# Fitting a minibinder to nitrogen regulatory protein P-II

This site on nitrogen regulatory protein P-II from Nitrospirota poses a mixed chemical problem. A helix bearing both positive and negative charges lies beside loops that display aromatic rings. A binder must cover the nonpolar surfaces while compensating polar groups for the water they lose.

Target sequence: MQMLMIVFRSSLKERVDELLRDCDVRQFTEINEAVGQGQSGPAEGAQFYPGTNTIVLVALDDAHVEKVAQAVQAWCRQVEDHPGWQRPSIRVFAFPCTQIA

Starting 80-residue minibinder: SVLEDFLKKAAEELKAQGISEENIEQAAEKARKFLKDGESEEEIENIKLMAFFLKPKNLIEFYFQFPSGDFAAVLFYVKN

Computed backbone of the complex, before any changes:
Amino acid sequence: MQMLMIVFRSSLKERVDELLRDCDVRQFTEINEAVGQGQSGPAEGAQFYPGTNTIVLVALDDAHVEKVAQAVQAWCRQVEDHPGWQRPSIRVFAFPCTQIA
Amino acid sequence: SVLEDFLKKAAEELKAQGISEENIEQAAEKARKFLKDGESEEEIENIKLMAFFLKPKNLIEFYFQFPSGDFAAVLFYVKN
Repeated sequence: MQMLMIVFRSSLKERVDELLRDCDVRQFTEINEAVGQGQSGPAEGAQFYPGTNTIVLVALDDAHVEKVAQAVQAWCRQVEDHPGWQRPSIRVFAFPCTQIA
Repeated sequence: SVLEDFLKKAAEELKAQGISEENIEQAAEKARKFLKDGESEEEIENIKLMAFFLKPKNLIEFYFQFPSGDFAAVLFYVKN
């Protein structure tokens, strides 16, 4: 079992929701208006939004995590197939976990 | 405006693919509202890139890239 952590710009929420639905991820925790600092500095919404990040947390088995990871990669490639488009601001992390309750 | 020109072209293509004018109008209005609620008028007037897709399950997707380099995505499910 792995905890999947998906960090993305909040303006992409509807697309991420659809991606999760297409992957049969129906229950997850969402943290809205998260702020952070990357190589280009703080997110514009360091106070709140728009331009803040959203974080989705969901525990999944390994096969399900792979399905979601592949879907995100396919979507990023689809967007980048357009000349001049940049990669969407989405990151996916997975780490081992055990549900105790 | 650049957004309205894009939405007009998208509407023509969606109509040619058999999407009803009512659904096209609702999809366009959702995109306008989303952008108005989430972006400044200056960002909207200076959108760098726009695309739309008609996906399986009668899903209309709009993508916008702003001068900041970030994306917005607006999804509309066609209603029967």

All structures and binding outcomes here are computed rather than measured, and may be mistaken.

The binder meets the site with three strands and its second helix. Each trial makes several swaps in the incumbent, the best design so far, and is compared with it.

## Trial 1: A to Q at position 73, Y to N at position 77

Binder A73 shares a backbone hydrogen bond with target S11, while binder Y77 hydrogen-bonds to target E18 and R21.

The variant ranks far worse, so the start stays. No reliable complex emerges. Glutamine may crowd the backbone pairing, but its effect cannot be separated from the loss of tyrosine.

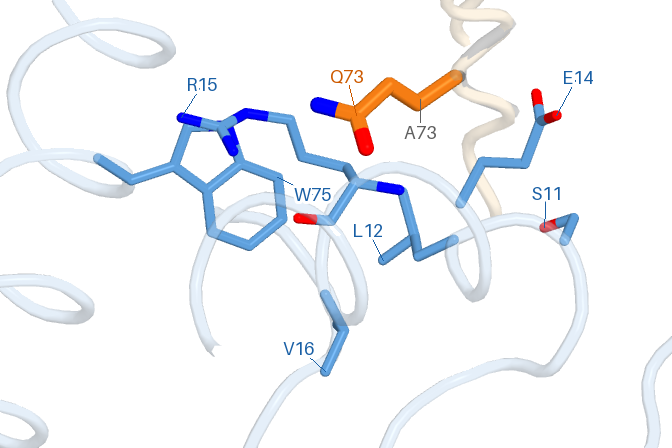
A to Q at position 73, overlaid on the incumbent's pose near target S11 and R15, with the old side chain gray, the new orange and target residues blue. Each close-up shows one of several predicted models, with close polar atoms joined by dashes; the text counts only contacts that most of the models share.

## Trial 2: F to M at position 53, A to E at position 73

Binder F53 rests against target H82, and A73 pairs with the target's S11.

Predicted binding is far weaker, and both swaps are dropped. The binder's placement is uncertain, though burying a carboxylate beside paired backbones could be costly.

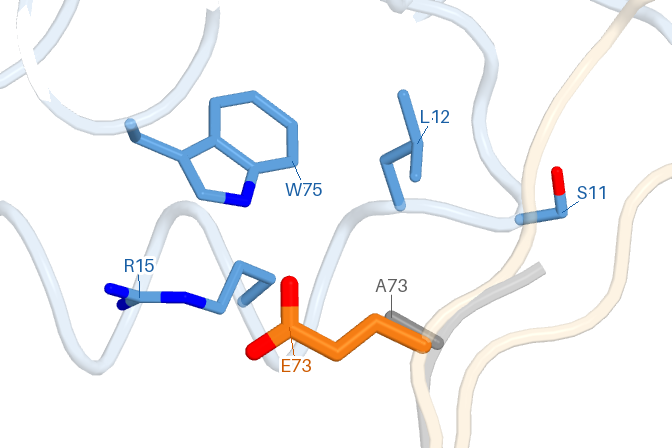
A to E at position 73, overlaid on the incumbent's pose near target S11, L12 and R15.

## Trial 3: K to N at position 30, G to T at position 69

Binder K30 forms a salt bridge with target E14, while G69 grazes target Q86.

This is a large predicted loss, leaving the incumbent in place. No dependable pose is found. Asparagine lacks the charge for the bridge, and threonine may resist a backbone shape that glycine allows.

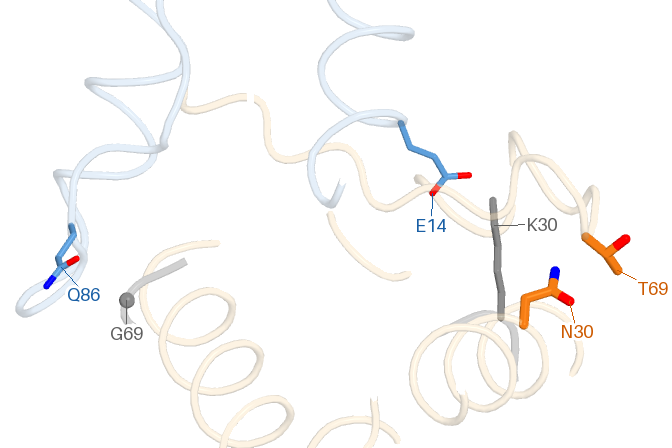
The swaps at positions 30 and 69, overlaid on the incumbent's pose near target E14 and Q86.

## Trial 4: D to R at position 37, A to V at position 73

Binder D37 has no consistent partner, and A73 holds target S11 through its backbone.

The pair ranks better and is carried forward. V73 keeps the backbone bond and also presses against target R15, while R37 reaches target Q47. Valine is compact and suits strands, so it plausibly fills space without disturbing the pairing, although either swap could be responsible.

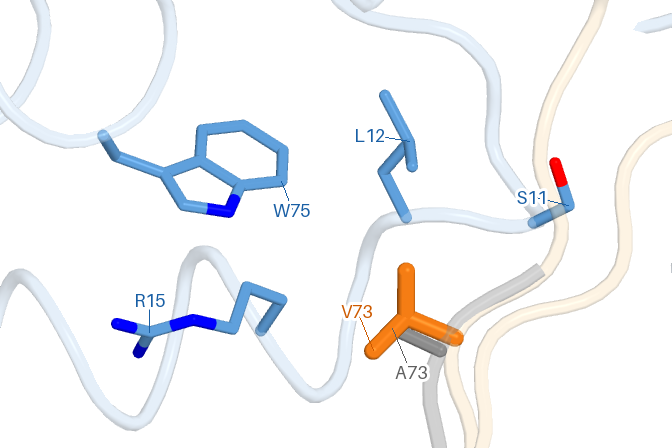
A to V at position 73, with target S11, L12, R15 and W75.

## Trial 5: G to E at position 38, Y to V at 63, F to V at 71, L to Y at 75

Binder G38 skims target F48 and Y49. Y63 hydrogen-bonds to target W75 and, with F71, covers target W85. L75 lies along target E14, R15 and E18.

The variant scores far below the incumbent and is discarded. It has no convincing docked arrangement. The valines may leave hollows where rings sat, while tyrosine may crowd the target helix.

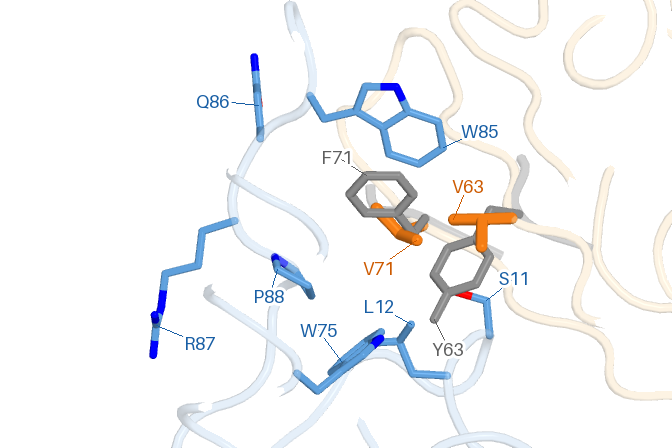
Y to V at position 63 and F to V at 71, near target W75 and W85.

## Trial 6: A to V at position 51, A to R at position 72

Binder A51 touches target W85, and A72 brushes target S11.

These swaps are computed to be strongly unfavorable and are not kept. Without a trustworthy pose, crowding by the larger side chains is only a guess.

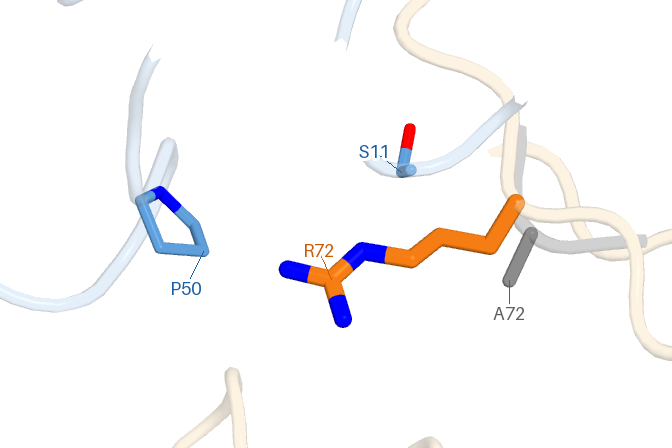
A to R at position 72, with target S11 and P50.

## Trial 7: E to S at position 39, Q to S at position 65

Binder E39 makes no lasting contact, while Q65 lightly meets the target loop from G84 to Q86.

The design ranks worse, and the incumbent stands. S39 remains unengaged. S65 contacts target W85, but binder F53 loses that ring, suggesting a less suitable packing arrangement around the loop.

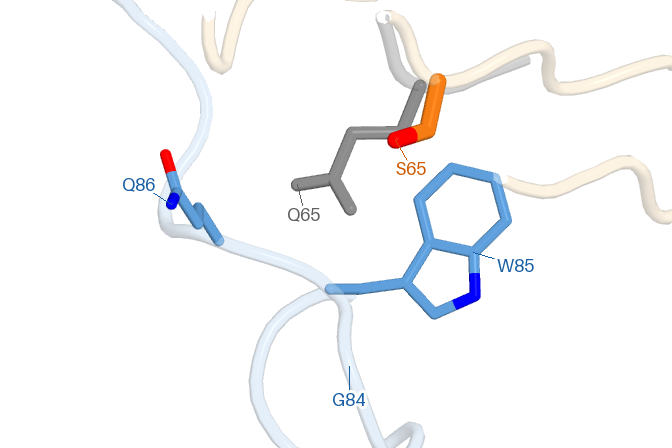
Q to S at position 65, with target G84, W85 and Q86.

## Trial 8: V to N at position 73, V to R at position 74

Binder V73 engages target S11 and R15, whereas V74 only grazes target E14.

A large predicted loss follows, so both valines stay. The complex cannot be modelled reliably. Glutamine, glutamate and now asparagine at position 73 suggest that polar groups fit poorly there, though each comes with another swap.

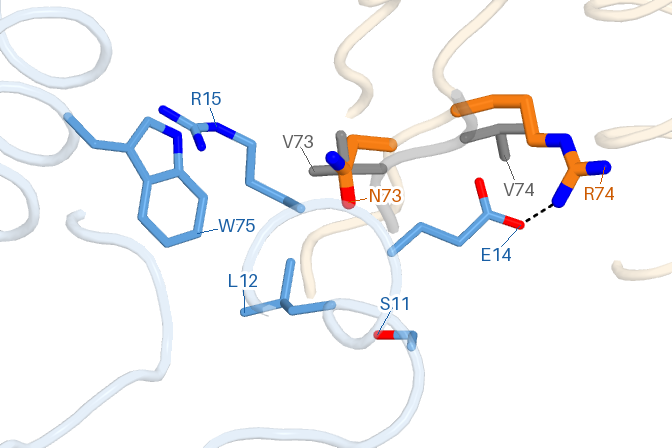
V to N at position 73 and V to R at 74, near target S11, E14 and R15.

## Trial 9: L to I at position 49, D to E at position 70

Binder L49 leans on target W85, and D70 forms a salt bridge with target R9.

Predicted binding is stronger, making this the incumbent. Both contacts persist, E70 adds a hydrogen bond to target S89, and binder Y63 meets target V79. Glutamate's reach or isoleucine's preference for strands may help in this background.

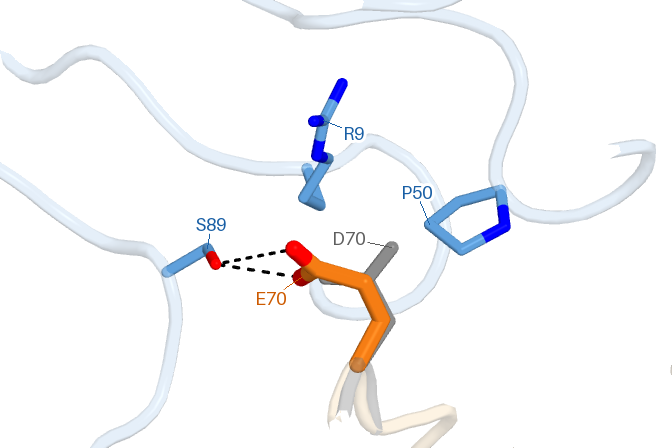
D to E at position 70, with target R9, P50 and S89.

## Trial 10: K to N at position 30, A to L at position 72

Binder K30 pairs with the charge of target E14, and A72 sits at the edge of target S11.

The variant ranks far worse and is set aside. The salt bridge disappears, L72 adds little contact, and the binder shifts, taking I49 and A51 off target W85. The bridge may help hold the binder in place, although leucine's bulk could also move it.

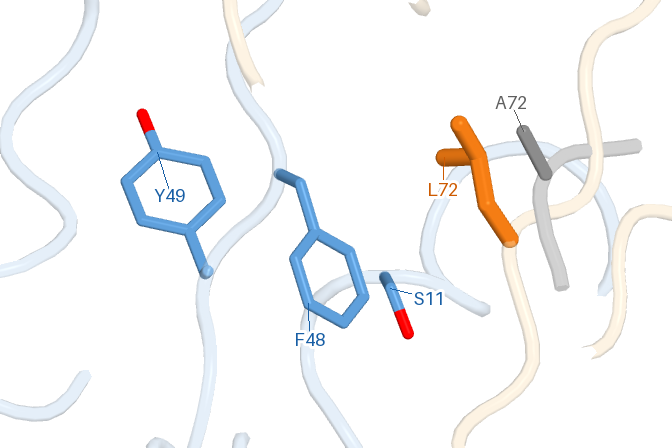
A to L at position 72, with target S11, F48 and Y49.

## Trial 11: S to G at position 1, I to A at 49, E to D at 70, Y to A at 77

Binder S1 has no regular partner. I49 contacts target W85, E70 engages target R9 and S89, and Y77 bonds to target E18 and R21.

The combination scores far below the incumbent, which remains. A49 scarcely reaches W85, D70 keeps R9 but loses S89, and neither G1 nor A77 engages the target. The likely cost is several contacts removed with too little compensation.

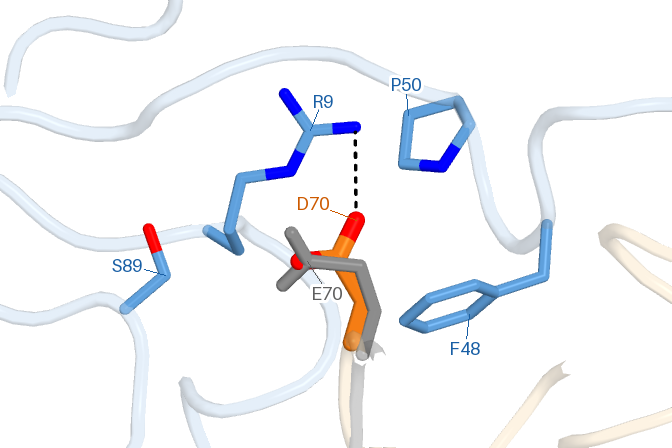
E to D at position 70, with target R9, F48, P50 and S89.

## Trial 12: K to F at position 30, K to E at 55, E to D at 70, Y to E at 77

Binder K30 and E70 bridge to target E14 and R9, respectively. K55 brushes target Q78, and Y77 bonds to target E18 and R21.

Predicted binding is much weaker, and nothing is retained. The binder shifts, and of the new residues only D70 holds a steady contact, with R9. Losing the E14 bridge may again matter, and target E18 may repel binder E77.

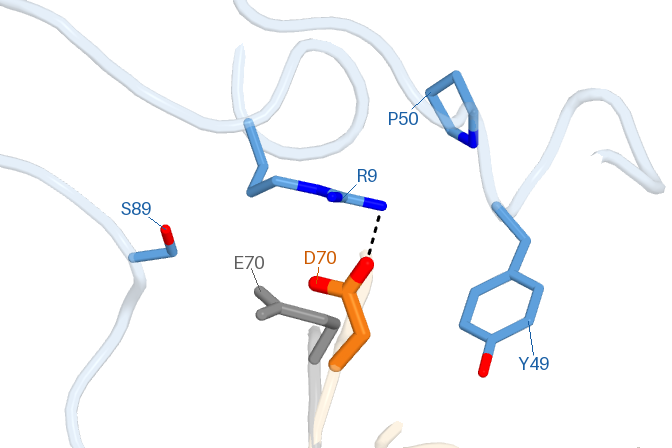
E to D at position 70, with target R9, Y49, P50 and S89.

## Trial 13: E to Y at position 39, F to L at position 71

Binder E39 grazes target P50. F71 lies against target V79, W85 and Q86, and has a backbone hydrogen bond with target S11.

The result is a predicted gain, and both swaps are kept. Y39 settles against P50, while L71 retains the S11 bond and contacts target L12 and P88. Aromatic rings pair well with proline, and leucine may fit this nonpolar patch more easily than phenylalanine. Either could explain the gain.

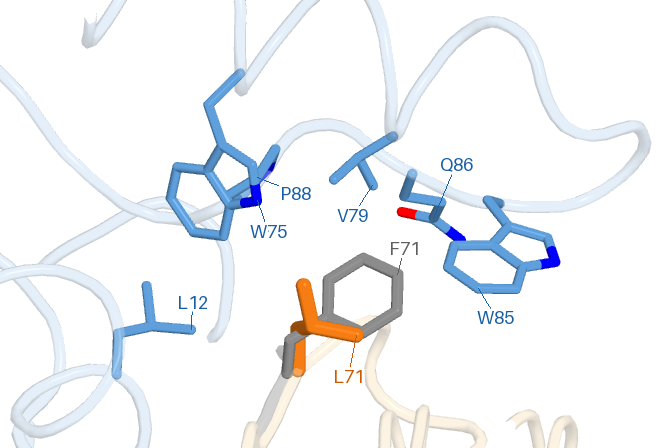
F to L at position 71, with target L12, V79, W85 and P88.

## Trial 14: R to E at position 37, I to A at 49, E to D at 70, Y to P at 77

Binder R37 skims target F48 and Y49, and I49 touches target W85. E70 meets target R9 and P50, while Y77 bonds to target E18 and R21.

This variant scores above the incumbent and replaces it. E37 and P77 make no steady contact, A49 hardly reaches W85, and D70 keeps the R9 bridge. Binder K48 and M50 now cover W85 in place of A51 and F53, with M50 also meeting target H82.

That repacking may offset the lost contacts, though its cause is unclear. The same swaps at 49 and 70 accompany a large loss in trial 11, so their context matters.

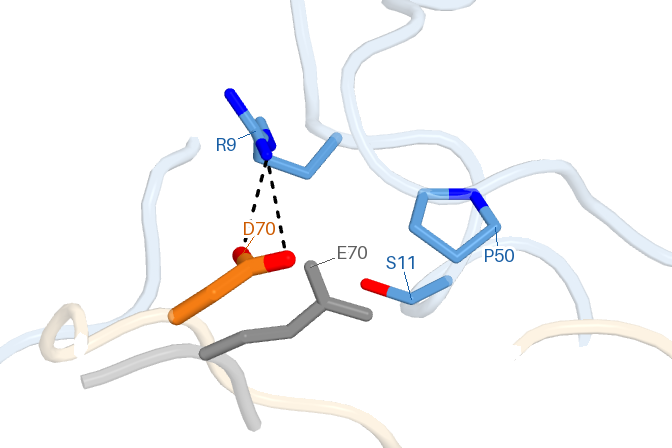
E to D at position 70, with target R9, S11 and P50.

## Trial 15: Q to M at position 65, L to F at position 71

Binder Q65 now hydrogen-bonds to the target backbone at G84 and Q86, and L71 contacts target L12 and W85.

The pair is computed to be highly unfavorable and is dropped. F71 touches more of the target, but M65 lacks the hydrogen bonds, and binder Y39 leaves target P50. Extra nonpolar contact probably cannot repay leaving backbone groups without partners.

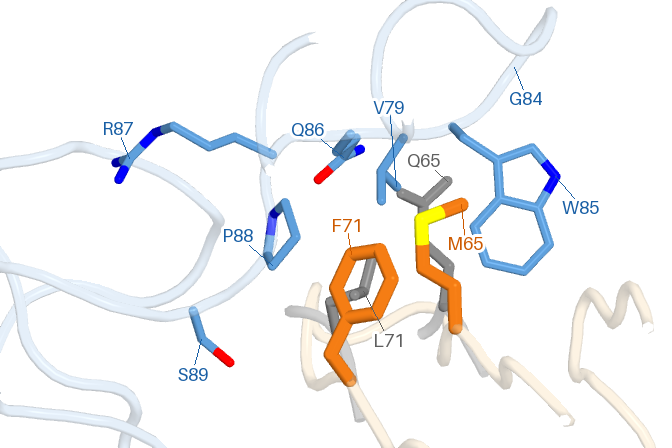
Q to M at position 65 and L to F at 71, near target G84, W85, Q86 and P88.

## Trial 16: F to A at position 52, E to D at position 61

Binder F52 rests on target H82, and E61 forms a salt bridge with target R15.

The variant ranks far worse, so the incumbent holds. No credible pose is available, but alanine presumably uncovers H82, and the shorter aspartate may struggle to reach R15.

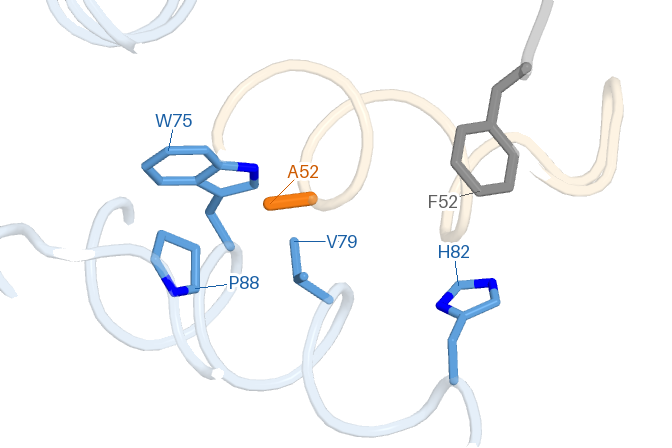
F to A at position 52, overlaid on the incumbent's pose near target V79 and H82.

## The resulting design

The overall best comes from trial 14 and ranks far better than the start, with a confidently predicted interface. It differs from the start in carrying E37, Y39, A49, L71, V73 and P77.

Final sequence: SVLEDFLKKAAEELKAQGISEENIEQAAEKARKFLKEGYSEEEIENIKAMAFFLKPKNLIEFYFQFPSGDLAVVLFPVKN

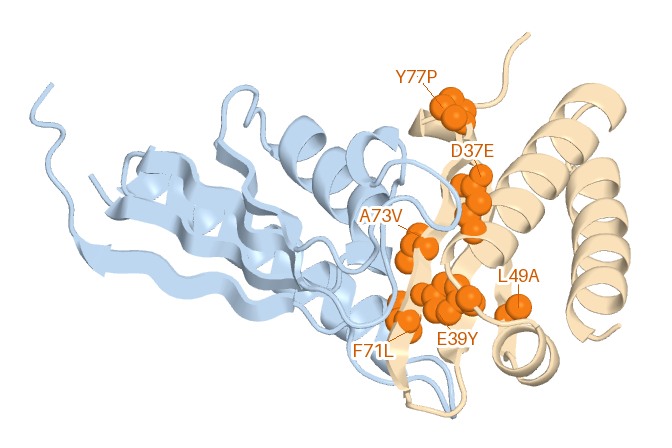
The whole final complex, with the target pale blue, the binder pale orange and side chains that differ from the start as orange spheres.

## What this target wants

The predictions favor complementary charges: binder K30 opposite target E14, E61 opposite target R15, and either acid at position 70 opposite target R9. In the final model, binder K57 also pairs with target E18 and D22.

Along the target helix, they favor moderately sized nonpolar side chains at binder L71, V73 and L75, supported by backbone hydrogen bonds. Around target H82 and W85, they favor cover from binder K48, M50, F52 and Y63, with Q65 bonding to the loop's backbone. Binder Y39 offers a ring to target P50.

Changes to avoid include polar side chains at binder position 73, bulk at 72, and removal of K30 or Q65. Positions 37, 49 and 77 appear more adaptable, given suitable packing elsewhere. Because no trial isolates a single swap, each of these preferences remains an inference.